# Designing a nanobody against Paenibacillus acylphosphatase

The target, acylphosphatase from Paenibacillus: MVRKQIVFSGRVQNVGFRLEIYTIAERMKLTGRVQNLNDGSVEVEVQGEEQRISFLVHCMKSLKRASVKKVTMSDLPLNESEKDFTIVK

The starting nanobody, numbered sequentially along the chain: QVQLQESGGGLVQAGGSLRLSCAASGSNFRILAFGWYRQAPGKEREQVAGIASDGFTFYADSVKGRFTISRDNDTVYLQMNSLKPEDTAVYYCAAYATDSSGYGLPRFYWGQGTQVTVSS

Computed backbone of the complex, before any changes:
Amino acid sequence: MVRKQIVFSGRVQNVGFRLEIYTIAERMKLTGRVQNLNDGSVEVEVQGEEQRISFLVHCMKSLKRASVKKVTMSDLPLNESEKDFTIVK
Amino acid sequence: QVQLQESGGGLVQAGGSLRLSCAASGSNFRILAFGWYRQAPGKEREQVAGIASDGFTFYADSVKGRFTISRDNDTVYLQMNSLKPEDTAVYYCAAYATDSSGYGLPRFYWGQGTQVTVSS
Repeated sequence: MVRKQIVFSGRVQNVGFRLEIYTIAERMKLTGRVQNLNDGSVEVEVQGEEQRISFLVHCMKSLKRASVKKVTMSDLPLNESEKDFTIVK
Repeated sequence: QVQLQESGGGLVQAGGSLRLSCAASGSNFRILAFGWYRQAPGKEREQVAGIASDGFTFYADSVKGRFTISRDNDTVYLQMNSLKPEDTAVYYCAAYATDSSGYGLPRFYWGQGTQVTVSS
């Protein structure tokens, strides 16, 4: 059980990217949130089993309608009260 | 639409091996990821392994070192070695797939399952 902050940079906004992250996170039983940032990137805080988080990232890098140029990852403290995955407006 | 068909299940002695196969077929699809799940009687379905389109794999802790997931085009395999009675379950293939253009909304698809029974 780990928590990560992940930032996806490139052509990643307005291509259904947040919806796909949500869909994969739900299937992988990951919790957290995803949002667009003002600089055009997508930021994810995600919590769960580390290999499943990595699987999510690999799936997102393969999407044809997006172009992921950079992925950064940082460790975060666990949020043990978190129960779902949400898209932030 | 995508149809998934599993094969290769059966009865095997503890310590034995089986290889499961799952072929995806249909029209207008592109596979983004495959996975194998299993469900034993009275238990929740659990993910056993996954493989992304770039070849990244993951495994449940209970099968690491014994099971290997692999993919050849639209067919996914699960090589199961050193089988234990605890591995007895119905094994399901799953696919995360979009349309052939790659621009459609991806969805998860399930196979019908194949029984694996490991006797002691």

Binding has not been measured, so every structure and outcome here is a computational prediction.

## 1. I51V

Binder I51, in CDR2, only grazes target F55. What happens when it is shortened to valine?

Prediction: Essentially no change, and the starting design remains the template. V51 grazes F55 too, so the missing methyl group probably contributes little.

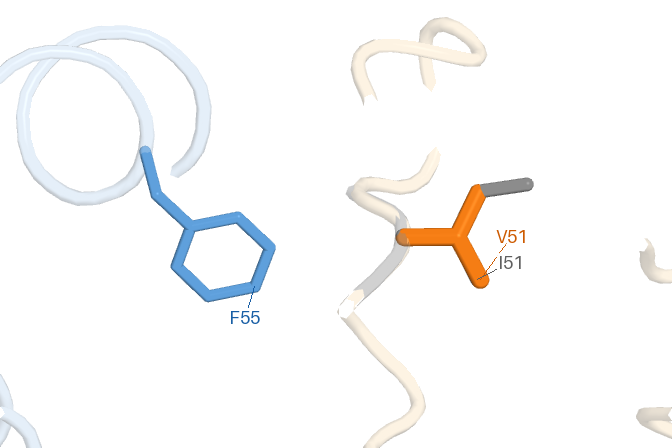
I51V beside target F55, with the old side chain in gray, the new one in orange and target residues in blue. Each close-up shows one of several predicted models, with close polar atoms joined by dashes; the discussion ignores those that don't recur across predictions.

## 2. D54Y

Binder D54, in CDR2, lies against target H58 and hydrogen-bonds to it. How does tyrosine fare in its place?

Prediction: A large predicted loss, with no reliable placement of the binder on the target. A short carboxylate suits a histidine partner, and tyrosine probably cannot reproduce that geometry.

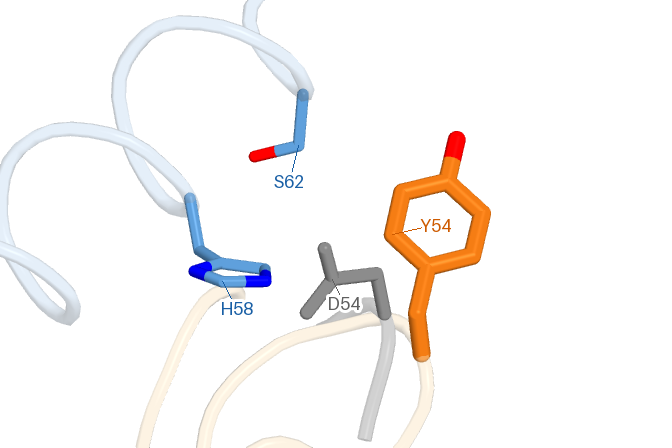
D54Y with target H58 and S62.

## 3. Y59F

Binder Y59, in CDR2, makes a backbone hydrogen bond to target Q51. Does removing its hydroxyl matter?

Prediction: The mutation is expected to be neutral, and the template stays. F59 merely brushes Q51, which suggests that the hydrogen bond is dispensable.

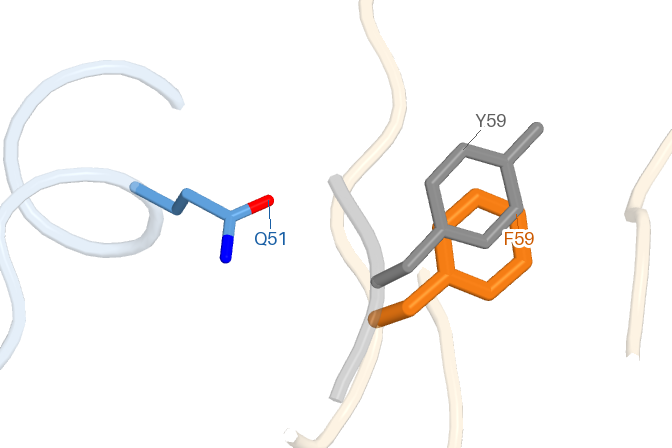
Y59F next to target Q51.

## 4. D54Y+F56W+P106Y

Binder D54 bonds to target H58, binder F56 covers target S54, F55 and H58, and P106 in CDR3 meets target E20. What do larger aromatics at all three do?

Prediction: They are expected to hurt badly, and no dependable complex emerges. D54Y is damaging alone and could account for this, so the other two mutations cannot be judged.

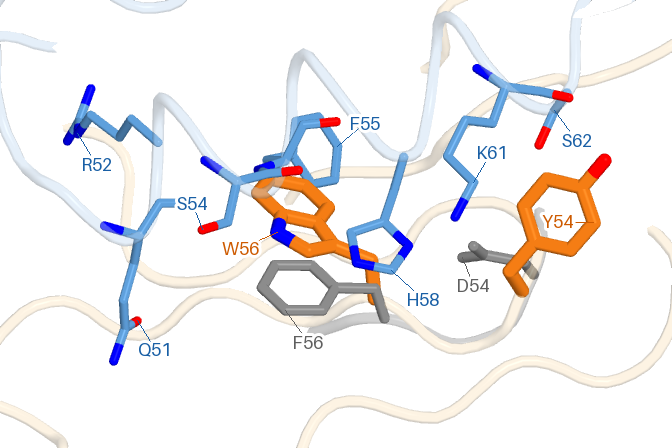
F56W and D54Y laid onto the template's pose, near target S54, F55 and H58.

## 5. F56L+Y59D+F108L

Binder F56 rests on target S54, F55 and H58, binder Y59 bonds to target Q51, and F108 in CDR3 leans on target R27. What if two leucines and an aspartate replace these rings?

Prediction: The predicted loss is large, and the binding mode becomes uncertain. Removing three flat side chains may cost too much packing against the target's helices, though their separate shares are unknown.

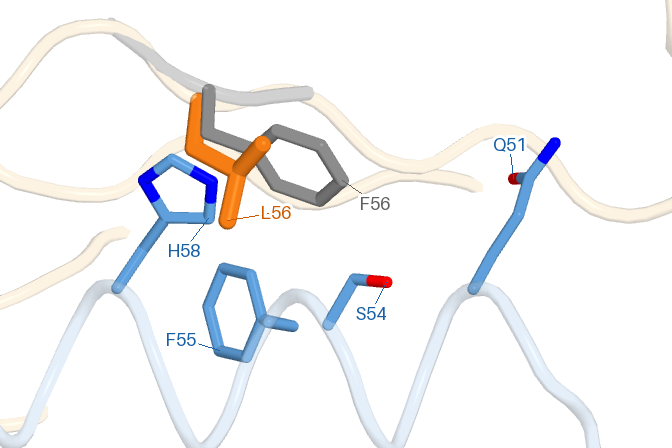
F56L laid onto the template's pose, with target Q51, S54, F55 and H58.

## 6. A52Y

The methyl group of binder A52, in CDR2, sits against target F55. What comes of offering that ring an aromatic partner?

Prediction: A large loss is predicted, with no trustworthy bound structure. Alanine probably fills the available space already, leaving tyrosine to collide with the target helix.

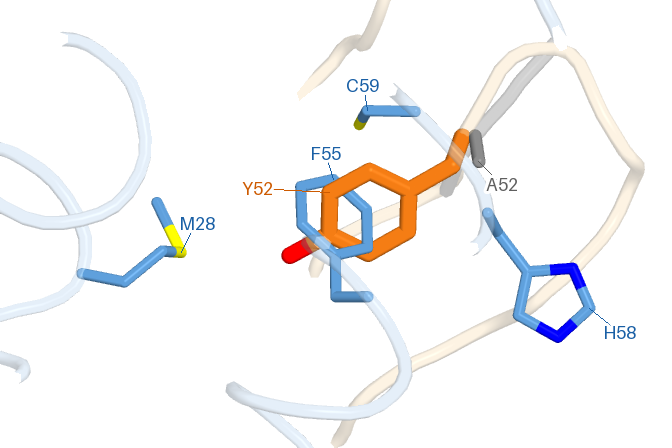
A52Y laid onto the template's pose, among target M28, F55, H58 and C59.

## 7. F56Y+T98P

Binder F56 touches target S54, F55 and H58, while T98 in CDR3 has no lasting target contact. What follows from adding a hydroxyl to one and making the other proline?

Prediction: A predicted gain, and this design becomes the template. Y56 keeps the same three partners, and P98 reaches target L63. Binder L32 now meets target C59 and S62. A backbone hydrogen bond to target R65 forms from binder D99 in place of G104, while binder Y103 leaves target K64 and R65.

Proline restricts the backbone and may settle CDR3 into a better-fitting shape, but neither mutation is tested alone.

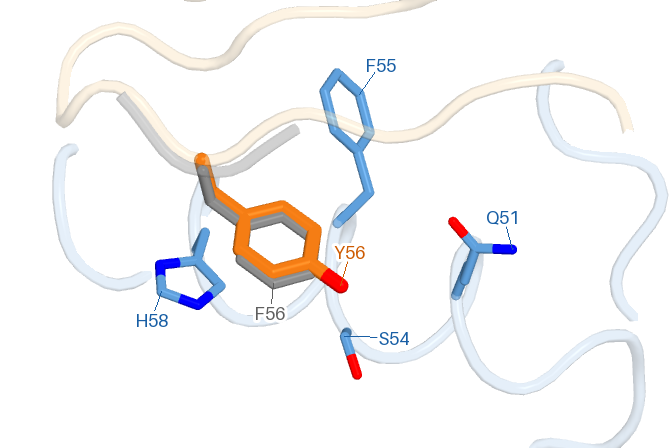
F56Y with target Q51, S54, F55 and H58.

## 8. Y96S+S101A+F108E

In the binder's CDR3, Y96 hydrogen-bonds to target E20 and lies on T23 and I24. Binder S101 skims target R65, and binder F108 rests against target R27. How do serine, alanine and glutamate compare?

Prediction: This combination is expected to hurt greatly, and its contacts cannot be assigned reliably. Glutamate could in principle pair with R27, but losing two rings from this helix probably outweighs any such attraction.

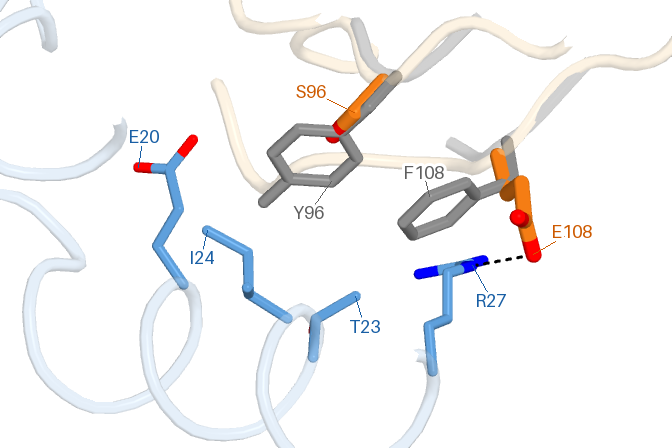
Y96S and F108E with target E20, T23, I24 and R27.

## 9. G50I

Binder G50, in CDR2, makes only glancing contact with target F55. What does a hydrophobic side chain do here?

Prediction: It brings a large predicted loss, with no convincing docked arrangement. Isoleucine branches close to the backbone and may fit poorly among this template's neighboring side chains.

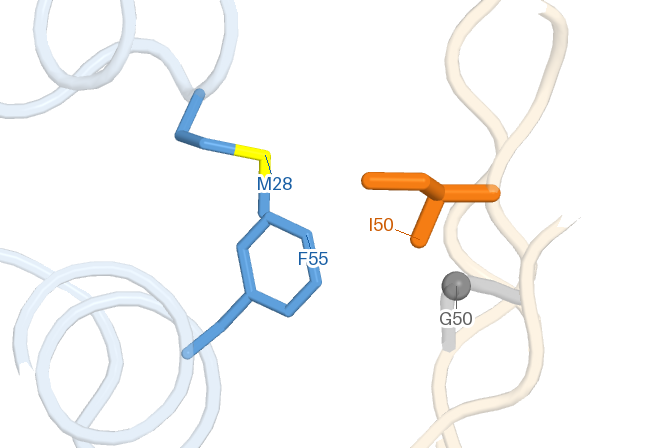
G50I near target M28 and F55.

## 10. L32W+G50Y+Y56H

L32 in CDR1 contacts target C59 and S62, binder G50 grazes target F55, and binder Y56 spans target S54, F55 and H58. What if the first two grow and the third shrinks?

Prediction: A heavy predicted loss leaves the binder without a well-defined position. Crowding at 32 or 50 is plausible, as is poorer coverage by the smaller, more polar ring at 56.

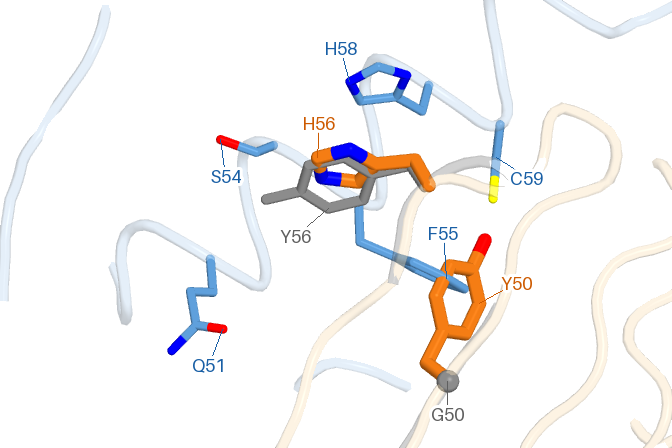
Y56H and G50Y laid onto the template's pose, near target S54, F55, H58 and C59.

## 11. I51M+Y56H

Binder I51 hardly reaches target F55, whereas binder Y56 lies across target S54, F55 and H58. Where do methionine and histidine take the design?

Prediction: To a large predicted loss, with the complex unresolved. Because position 51 makes little contact and accepts valine, suspicion falls on Y56H, although methionine could also disturb the binder's own packing.

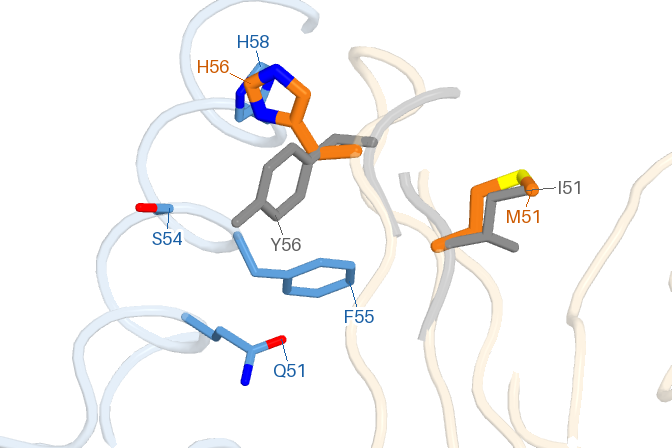
Y56H and I51M laid onto the template's pose, with target Q51, S54, F55 and H58.

## 12. D54N+F58M+G102N

Binder D54 bonds to target H58, and F58 in CDR2 contacts target M28, Q51 and F55. G102 in CDR3 brushes target V15, G16 and R65. What is the effect of two asparagines and a methionine?

Prediction: Together they are expected to hurt severely, and no credible interface forms. The lost charge at 54, the lost ring at 58 or reduced backbone freedom at 102 could each contribute.

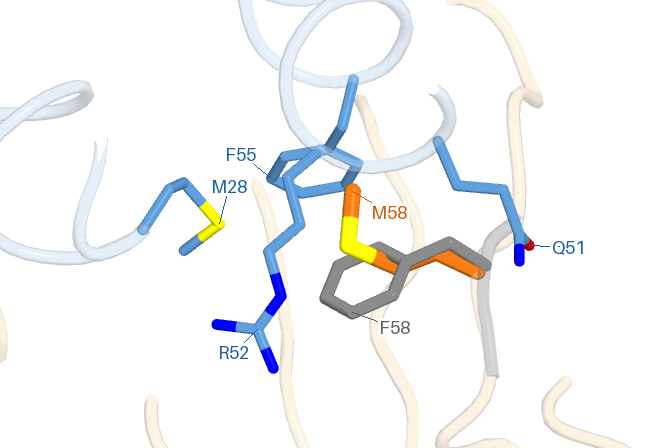
F58M laid onto the template's pose, beside target M28, Q51, R52 and F55.

## 13. S53R+F58D+P106G

Binder S53 hydrogen-bonds to target S62, binder F58 meets target M28, Q51 and F55, and binder P106 sits on target L19, E20 and T23. How does the interface respond to two charges and a glycine?

Prediction: The predicted loss is large, and the binder's placement is uncertain. Arginine may be too long for serine's site, aspartate is costly to bury beside M28 and F55, and glycine may loosen CDR3. These possibilities cannot be separated here.

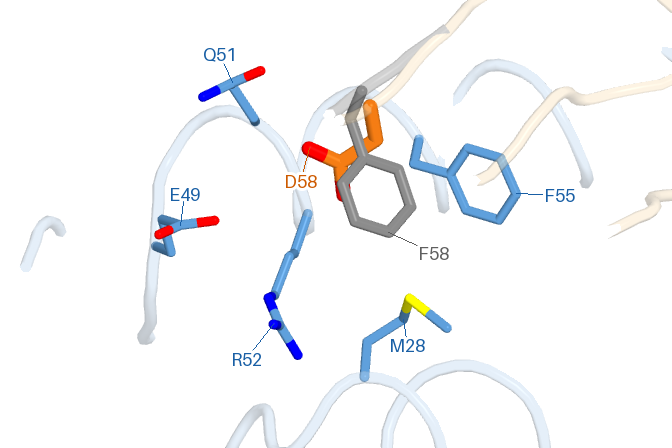
F58D laid onto the template's pose, with target M28, E49, Q51, R52 and F55.

## 14. A33F

Binder A33, in CDR1, touches target F55. What happens when its methyl group acquires a phenyl ring?

Prediction: The mutation is expected to help, and it joins the template. F33 contacts target I24, M28, F55 and C59. Binder Y59 regains its backbone hydrogen bond to target Q51, while binder P106 parts from target L19 and E20.

The ring probably fills a hydrophobic hollow between the target's helices. Compare A52Y: two alanines can touch the same target residue yet apparently have very different room to grow.

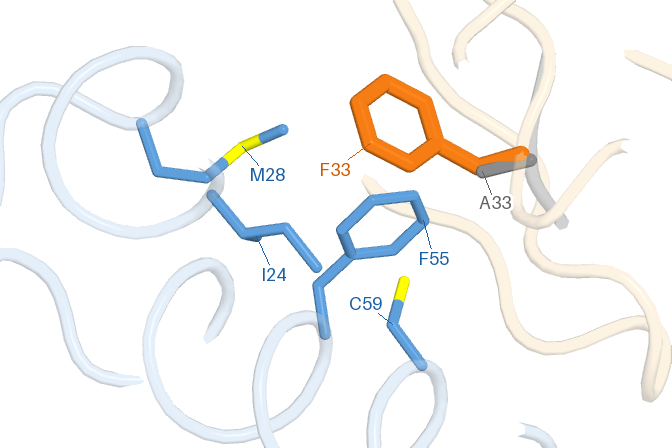
A33F among target I24, M28, F55 and C59.

## 15. R30N+G50H+F58V

R30 in CDR1 lies against target K64, binder G50 skims target F55, and binder F58 covers target M28, Q51, R52 and F55. What results from removing a charge, adding one ring and taking away another?

Prediction: A large predicted gain, and all three mutations enter the template. N30 still touches target K64, H50 meets M28 and F55, and V58 keeps Q51, R52 and F55. Binder Q47 gains a hydrogen bond to the backbone of target R27. Binder F33 loses target M28, and binder Y59 loses its bond to target Q51.

The smaller V58 may make room for H50, which would help explain why large residues at 50 fare poorly alongside F58. N30 may also relieve repulsion from target K64. No single mutation can claim the gain.

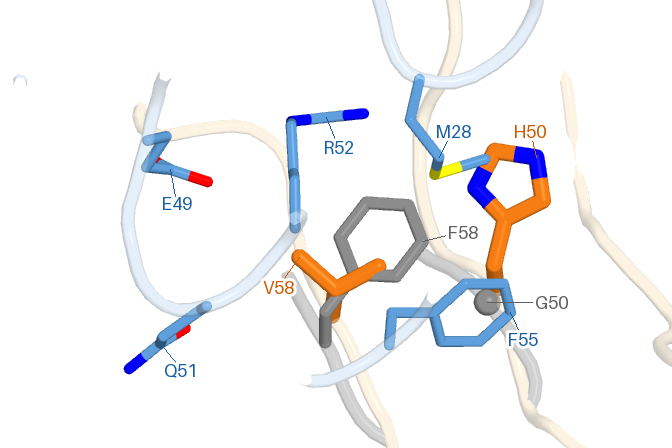
F58V and G50H with target M28, E49, Q51, R52 and F55.

## 16. Y56L+V58F

Binder Y56 lies on target S54, F55 and H58, and binder V58 on target Q51, R52 and F55. What if 56 gives up its ring and 58 takes one back?

Prediction: The exchange is expected to hurt substantially, and it yields no reliable complex. Leucine may cover the helix less well, and F58, acceptable alongside G50, may now crowd H50.

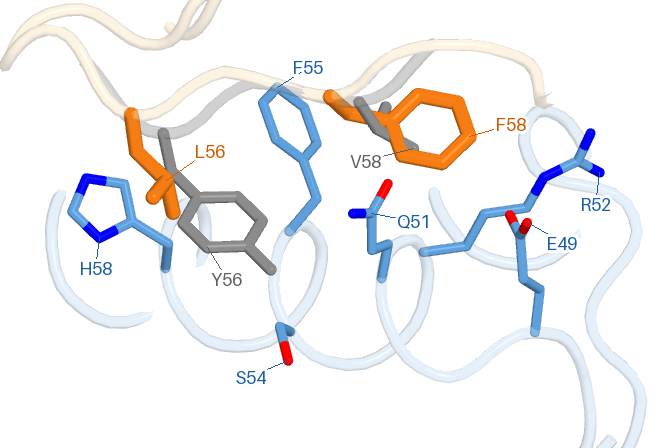
V58F and Y56L with target Q51, R52, S54, F55 and H58.

## 17. A52D

Binder A52 still rests against target F55. How does a small acidic side chain do there?

Prediction: A large predicted loss, with no settled binding mode, so the template stands. Burying a carboxylate against a phenyl ring is likely unfavorable. Taken with A52Y, this suggests a tight, nonpolar site.

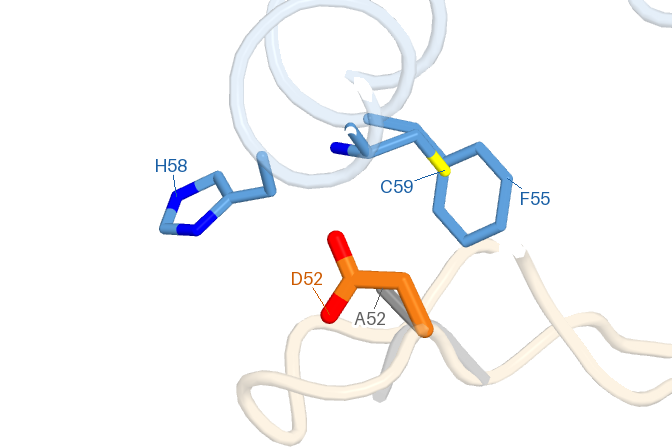
A52D laid onto the template's pose, near target F55, H58 and C59.

## What this target wants from a binder

The best design overall is design 15, which carries R30N+A33F+G50H+F56Y+F58V+T98P and shows a large predicted gain over the start, with a confidently modelled interface.

Its sequence: QVQLQESGGGLVQAGGSLRLSCAASGSNFNILFFGWYRQAPGKEREQVAHIASDGYTVYADSVKGRFTISRDNDTVYLQMNSLKPEDTAVYYCAAYAPDSSGYGLPRFYWGQGTQVTVSS

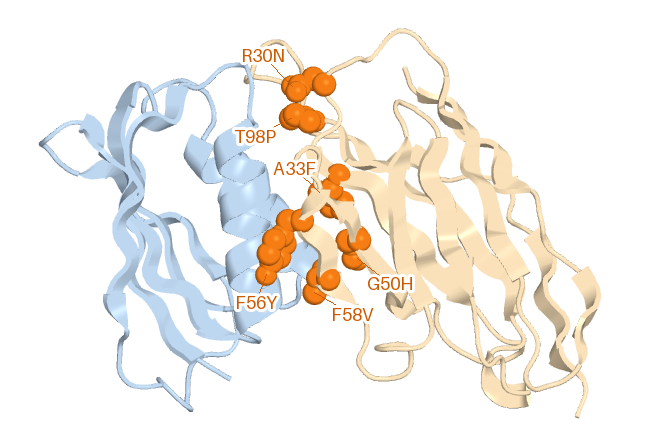
The final complex, with the target in pale blue, the binder in pale orange and side chains that differ from the start as orange spheres.

The predictions favor a close fit around target F55, supplied by binder F33, H50, A52, Y56 and V58. Position 33 benefits from a hydrophobic ring, the only gain traced to a single mutation, while 52 does best small and nonpolar. Position 56 appears to suit phenylalanine or tyrosine, and histidine at 50 is favored in company with valine at 58, though both conclusions rest on combined mutations.

Around this core, the favored design keeps short polar side chains at binder S53 and D54, hydrogen-bonded to target S62 and H58. Binder Y96 and F108 lay rings along the target helix from E20 to R27, binder L32 and P98 meet target L63, and the uncharged binder N30 sits by target K64. In the framework, Q47 hydrogen-bonds to target R27 and R52, and the binder's own K64 forms a salt bridge with target E49.

Conservative changes at binder 51 and 59 make little predicted difference. The predictions disfavor bulk or negative charge at 52, tyrosine at 54, isoleucine at 50 alongside F58, and combinations that strip the rings from 56, 96 or 108.